A minibinder against a phenylacetic acid degradation protein: substitutions at a helical, histidine-bearing surface

The target is the phenylacetic acid degradation protein from Haematospirillum, and the sequence used here may be a single domain of it. Everything said below about structure and binding comes from computation, not from experiment.

The target sequence is: MIKNSEENTQHIAEAVSAALYSRDHTSHMLGIVVEAVSPGSARLSMTVRQDMVNGHGILHGGLCFTLADTCLAHACHSRNIRAVTHSCTITYTAPGQLGDELIAEGQEIWTKERNGMVDVTVSRRSDGAVIALLRGHVRCIGGVVTEQTP

The starting binder, a minibinder of 93 residues, is: REPKRFLLVMLRYEAREARRLIRKLKNGEKVSEFEYRETIMGAGFARQNYREYRRENPDDDDDDDKEVRRAYKELLKLKRELIRLYKEYRRRR

The site on the target is mostly helical. It runs from His11 through Glu14, Ser17, Ala18 and Ala19 to Tyr21, Ser22 and Arg23, and on to His25 and His28. The strand residues Val33, Val34 and Glu35 border it on one side, and the loop residues Thr146 and Gln148 on another. It therefore offers small apolar patches, two histidines, and charges of both signs. The binder meets it with two helices. From the first, Arg5, Phe6, Val9, Met10, Tyr13, Glu14, Arg16 and Glu17 face the target; from the second, Glu38, Met41, Phe45 and Asn49. Each candidate below is compared with the incumbent, the best design at that point.

The first candidate carries the substitution R16K. In the starting design, Arg16 on the binder's first helix packs against the target's Gln148. The R16K mutant should bind the target about as well as the incumbent does, so the starting design stays in place. Lys16 packs against Gln148 as the arginine did, and both side chains are long and positively charged, which probably explains the small effect.

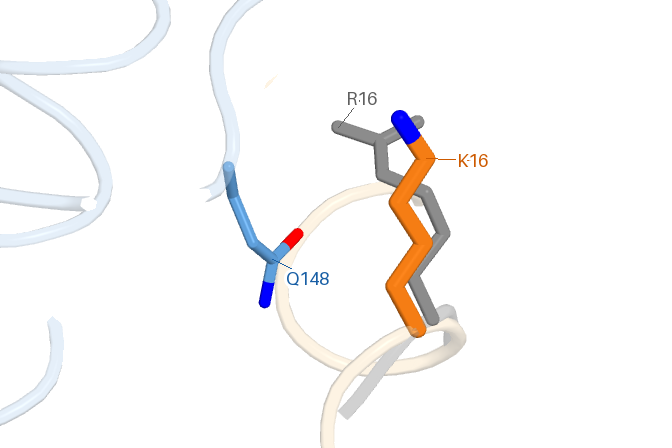
Close-up of R16K beside the target's Gln148, with the old side chain in gray, the new one in orange and the target in blue. Here and below, any dashes link polar atoms that lie close in one sampled model; a bond that most other predictions lack is treated as absent in the text.

The next substitution is Y13F, also on the first helix. The binder's Tyr13 packs against Ala18, Ala19, Ser22 and Gln148 of the target. Y13F, compared with the incumbent, is predicted to roughly preserve affinity, and the starting design is kept. Phe13 packs on the same four residues. The two side chains differ only by a hydroxyl, so the aromatic ring likely does most of the work here.

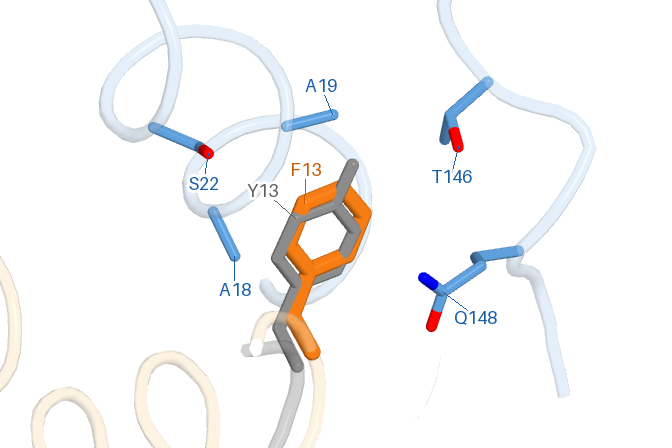
Close-up of Y13F, with the target's Ala18, Ala19, Ser22, Thr146 and Gln148 drawn.

F45L moves to the second helix, where the binder's Phe45 packs on both target histidines, His25 and His28. In the model, F45L renders the binder far less sticky toward the target, and the incumbent is unchanged. Leu45 reaches only His28. Elsewhere, Asn49 loses its hydrogen bond to Tyr21, while the backbone of Tyr13 gains one to Gln148. Leucine is greasy but not aromatic, and it is probably a poorer partner for a pair of histidine rings.

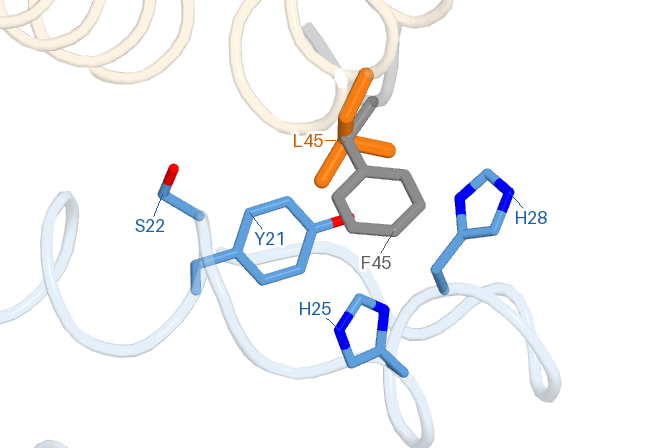
Close-up of F45L, with the target's Tyr21, Ser22, His25 and His28 drawn.

R5Q changes a residue near the start of the first helix. The binder's Arg5 forms a salt bridge with the target's Glu14. When it comes to R5Q, predicted binding gets much worse, and the starting design remains the incumbent. Gln5 holds no lasting contact with the target, and the hydrogen bond from Asn49 to Tyr21 is lost as well. Glutamine has no charge with which to answer Glu14, which is the likeliest reason for the drop.

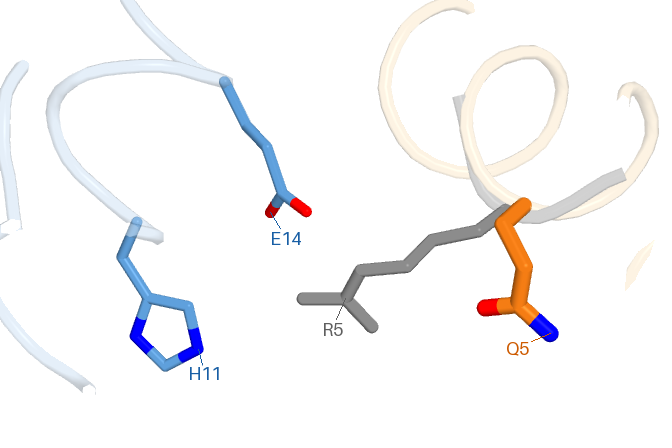
Close-up of R5Q, with the target's His11 and Glu14 drawn.

R16L returns to the position where arginine packs on Gln148, this time with an apolar side chain. Against the incumbent, R16L likely comes close to a tie on binding, and it is not carried forward. Leu16 leaves Gln148 and packs on Pro150 instead. One modest contact replaces another, which suggests that this edge of the interface does not depend on a positive charge.

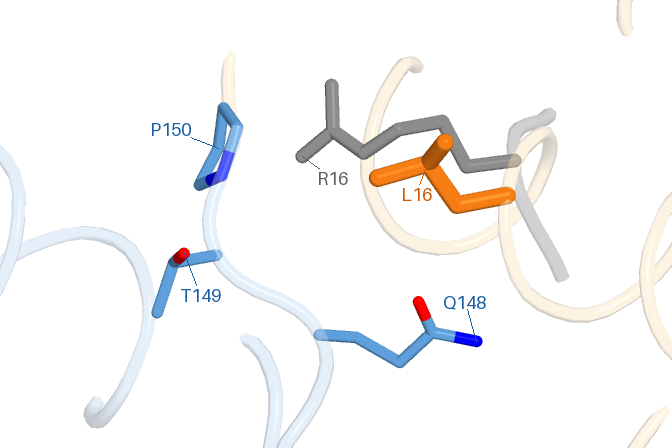
Close-up of R16L, with the target's Gln148, Thr149 and Pro150 drawn.

E14N alters the middle of the first helix, where the binder's Glu14 hydrogen-bonds to the target's Ser22. The E14N mutant should bind the target more avidly than the incumbent, and it becomes the new one. Asn14 keeps the hydrogen bond to Ser22. Phe6 now also packs on Tyr21, and the backbone of Tyr13 bonds to Gln148, although Asn49 gives up its bond to Tyr21. The polar contact evidently does not need a negative charge, but the contacts do not show which of these shifts matters most.

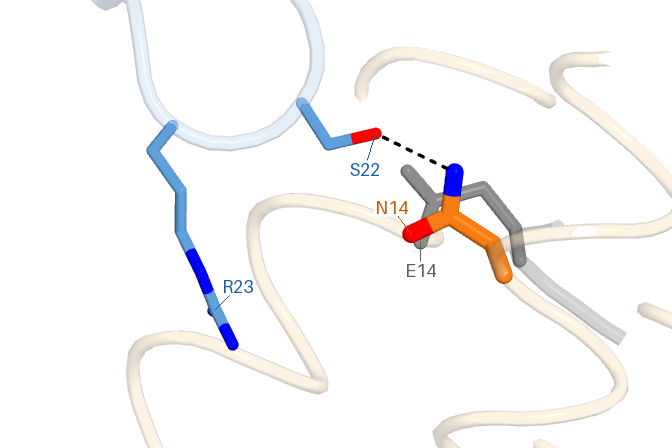
Close-up of E14N, with the target's Ser22 and Arg23 drawn.

With Asn14 in place, F45Q tests a polar side chain where Phe45 packs on His25 and His28. F45Q, compared with the incumbent, is predicted to reduce affinity for the target, so the E14N design stands. Gln45 hydrogen-bonds to His28 and packs on it, but no longer touches His25. The added hydrogen bond apparently does not make up for the missing aromatic ring.

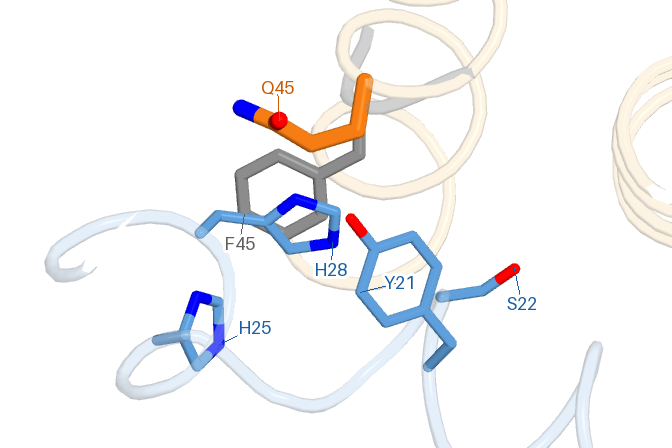
Close-up of F45Q, with the target's Tyr21, Ser22, His25 and His28 drawn.

R5Y revisits the arginine that forms a salt bridge with the target's Glu14. In the model, R5Y renders the binder neither clearly more nor clearly less sticky, and the incumbent keeps its arginine. Tyr5 both hydrogen-bonds to Glu14 and packs on it, while Phe6 loses its packing on Tyr21. Unlike glutamine, tyrosine holds on to Glu14, so a steady contact there may matter more than the charge itself.

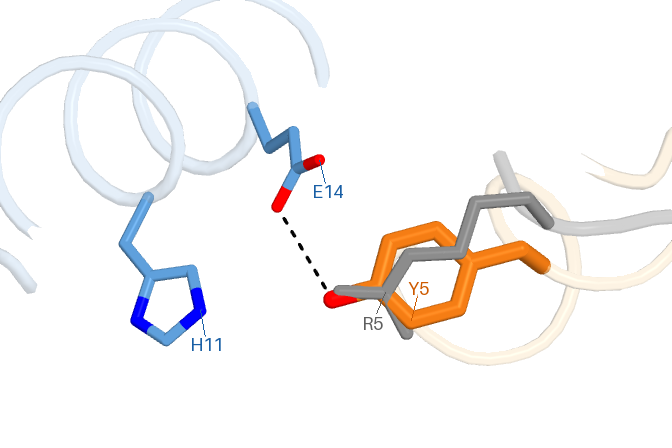
Close-up of R5Y, with the target's His11 and Glu14 drawn.

E38W places a large aromatic on the second helix. In the incumbent, the binder's Glu38 packs on the target's Arg23, and its backbone hydrogen-bonds to the same residue. When it comes to E38W, predicted binding gets much worse, and the substitution is dropped. Trp38 still packs on Arg23, as Met41 now does too, but the backbone hydrogen bond is gone. Tryptophan also removes a negative charge from beside a positive one, a plausible part of the cost.

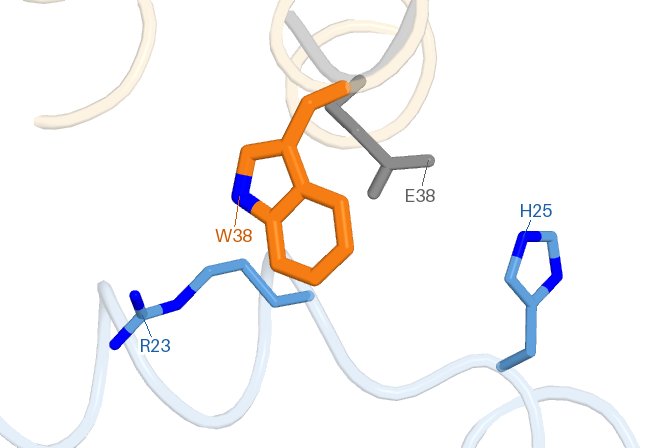
Close-up of E38W, with the target's Arg23 and His25 drawn.

E2V lies in the loop ahead of the first helix, where the binder's Glu2 makes only slight contact with the target's Glu35. Against the incumbent, E2V likely wins on binding, and it is carried forward together with Asn14. Val2 lies lightly against Tyr21, Val33 and Val34. Pro3 now packs on Glu35, and Asn49 bonds to His28. Val9 shifts its packing from Glu14 to Ala18, while Met10 and Tyr13 both leave Ala18. An apolar side chain suits the two valines, and the change also takes a negative charge away from Glu35; either could contribute.

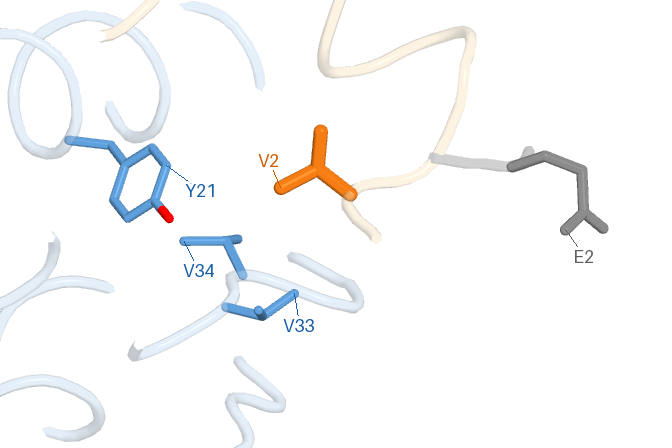
Close-up of E2V, the old binder laid onto the new pose, with the target's Tyr21, Val33 and Val34 drawn.

V2G strips the side chain from that same position, where Val2 lightly touches Tyr21, Val33 and Val34. The V2G mutant should bind the target less avidly than the incumbent, so Val2 stays. Gly2 only grazes Glu35. Val9 goes back from Ala18 to Glu14, Tyr13 regains Ala18, and Asn49 loses its bond to His28. Glycine is as uncharged as valine, so the likely loss is the apolar side chain itself.

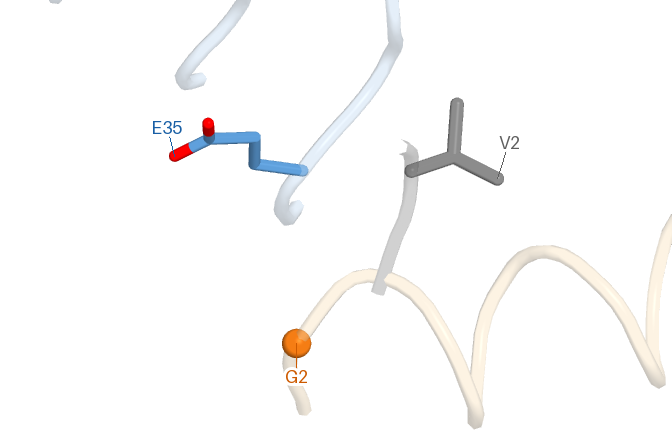
Close-up of V2G, the old binder laid onto the new pose, with the target's Glu35 drawn.

The next candidate combines V9I, F45Y and N49R. In the incumbent, the binder's Val9 packs on Ala18, Phe45 packs on His25 and His28, and Asn49 hydrogen-bonds to His28. The triple substitution, compared with the incumbent, is predicted to enhance affinity for the target, and all three changes are carried forward. Ile9 packs on Glu14. Tyr45 keeps both histidines and adds a hydrogen bond to His25, and Arg49 keeps the bond to His28 while packing on Tyr21. The backbone of Glu38 also bonds to Arg23. The added contacts at 45 and 49 fit the result, but the three substitutions were not separated, so none can claim it alone.

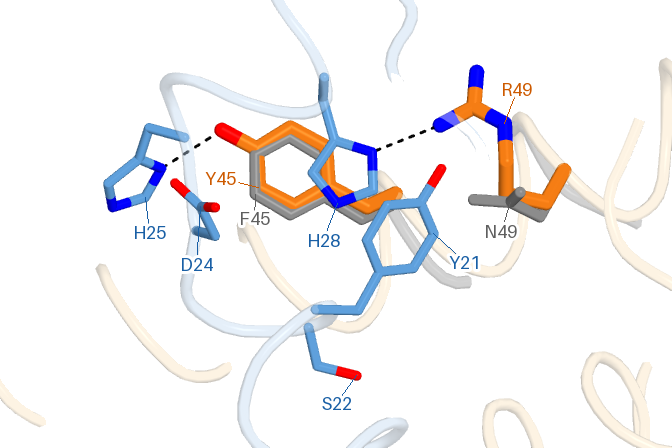
Close-up of F45Y and N49R, with the target's Tyr21, Ser22, Asp24, His25 and His28 drawn.

Y45I replaces the new tyrosine, which hydrogen-bonds to His25 and packs on His25 and His28. In the model, Y45I renders the binder far less sticky toward the target, and Tyr45 is retained. Ile45 packs on His28 alone, while Met10 gains Ala18. Isoleucine offers neither a ring nor a polar group, and His25 is again left without its partner.

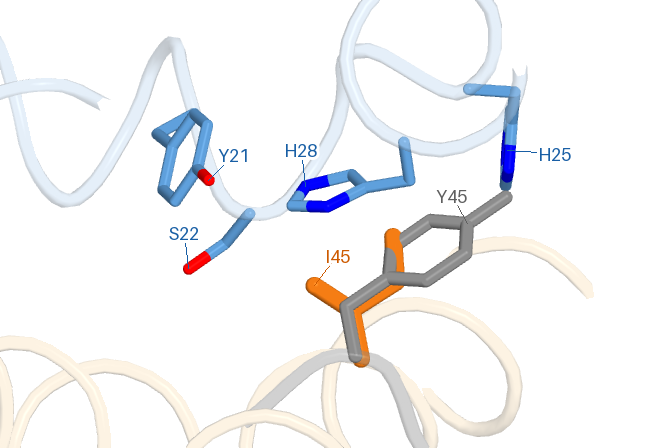
Close-up of Y45I, with the target's Tyr21, Ser22, His25 and His28 drawn.

F6V, M10Q and E17L arrive together on the first helix. The binder's Phe6 packs on Ser17, Ala18, Tyr21 and Val34, Met10 packs on Tyr21, and Glu17 pairs with Arg23 in a salt bridge and hydrogen-bonds to Gln148. When it comes to this trio, predicted binding gets much worse, and the incumbent holds. Val6 keeps only Val34, Gln10 still packs on Tyr21, and Leu17 merely brushes Ser22 and Arg23. Arg16 and the backbone of Tyr13 also let go of Gln148. Lost apolar surface and a lost charge pair both fit the result, but their shares cannot be told apart.

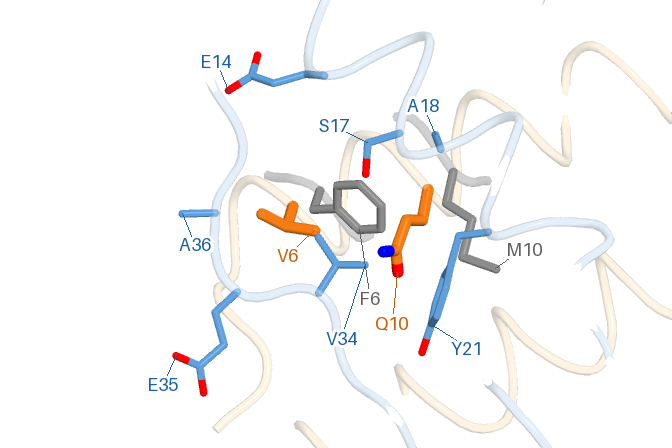
Close-up of F6V and M10Q, with the target's Glu14, Ser17, Ala18, Tyr21, Val34, Glu35 and Ala36 drawn.

Another candidate joins R5K, N14E and E38Q. In the incumbent, Arg5 bonds to His11 and both packs on and forms a salt bridge with Glu14; Asn14 bonds to Ser22; and Glu38 bonds to His25 and, through its backbone, to Arg23. Against the incumbent, the combination likely loses heavily on binding, and none of it is kept. Lys5 retains only the salt bridge. Glu14 on the binder now pairs with Arg23, while Glu17 loses that same partner. Gln38 keeps both hydrogen bonds and packs on Arg23, but without a charge. The binder seems to exchange one charge pair for another while losing contacts at position 5, though no single substitution can be blamed.

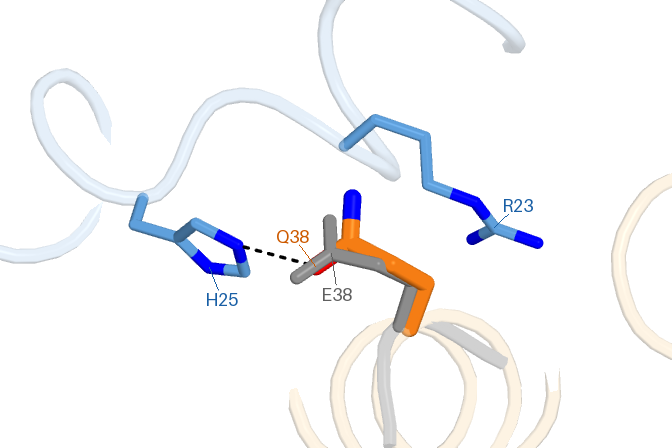
Close-up of E38Q, with the target's Arg23 and His25 drawn.

I9L, E38I and T39S come next. The binder's Ile9 packs on Glu14, Glu38 bonds to His25 and through its backbone to Arg23, and Thr39 lies close to Arg23 with little real contact. The I9L, E38I, T39S mutant should bind the target far less avidly than the incumbent, which stays as it is. Leu9 still packs on Glu14, Ile38 packs on Arg23 but makes neither hydrogen bond, and Ser39 touches nothing steadily. Glu17 also loses its salt bridge with Arg23. The missing polar contacts around Arg23 and His25 are the likeliest cause, although the three changes were made together.

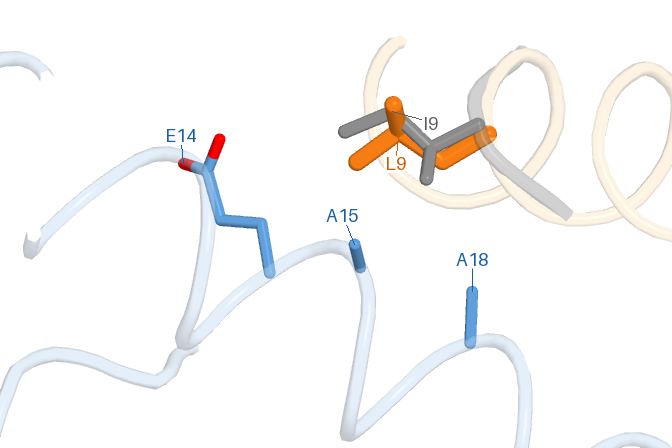
Close-up of I9L, with the target's Glu14, Ala15 and Ala18 drawn.

The last candidate brings V2I, Y13S and Y45T. Val2 lightly touches Tyr21, Val33 and Val34; Tyr13 packs on Ala19, Ser22 and Gln148, with a backbone hydrogen bond to Gln148; and Tyr45 packs on both histidines and bonds to His25. This combination, compared with the incumbent, is predicted to reduce affinity sharply, and it is set aside. The modelled complex is too uncertain for its new contacts to be read. Losing two aromatic side chains at once is a reasonable suspect, but the model cannot confirm it.

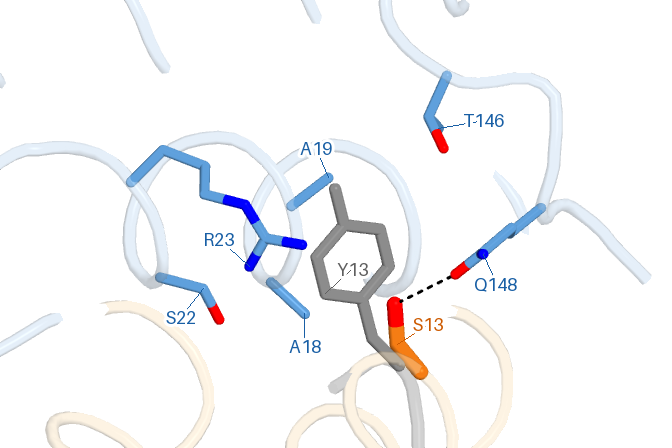
Close-up of Y13S, with the target's Ala18, Ala19, Ser22, Arg23, Thr146 and Gln148 drawn.

The overall best is therefore the design carrying E2V, V9I, E14N, F45Y and N49R, which is predicted to bind far better than the starting binder. Its sequence is: RVPKRFLLIMLRYNAREARRLIRKLKNGEKVSEFEYRETIMGAGYARQRYREYRRENPDDDDDDDKEVRRAYKELLKLKRELIRLYKEYRRRR

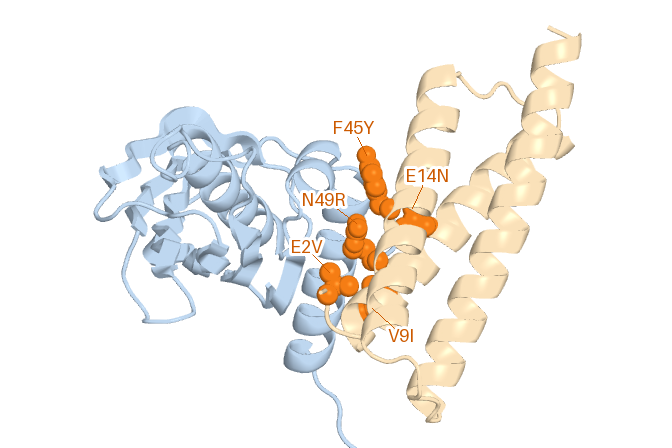
The whole final complex, with the target in pale blue, the binder in pale orange, and the side chains that differ from the start shown as orange spheres.

What the predictions favor at this target is, first, an aromatic side chain at binder position 45, set against His25 and His28. Leucine, glutamine and isoleucine each lose ground there on their own, and tyrosine belongs to a combination that gains. Position 5 needs a side chain that keeps hold of Glu14: arginine and tyrosine do about equally well, and glutamine fails. Position 13 wants an aromatic ring, with or without its hydroxyl; serine appears only within a losing combination. Position 14 favors neutral, polar asparagine over glutamate, and position 2 favors a small apolar side chain over either glutamate or glycine. Glutamate looks best kept at position 38, near Arg23 and His25: tryptophan costs much by itself, while glutamine and isoleucine were tried only alongside other changes. Phe6, Met10 and Glu17 appear worth keeping as a group, though their separate roles remain open, as do those of Ile9 and Arg49. Position 16 is forgiving, taking arginine, lysine or leucine with little predicted change. The main things to avoid are aliphatic side chains facing the histidines, the loss of contact with Glu14, and the removal of negative charge from beside Arg23.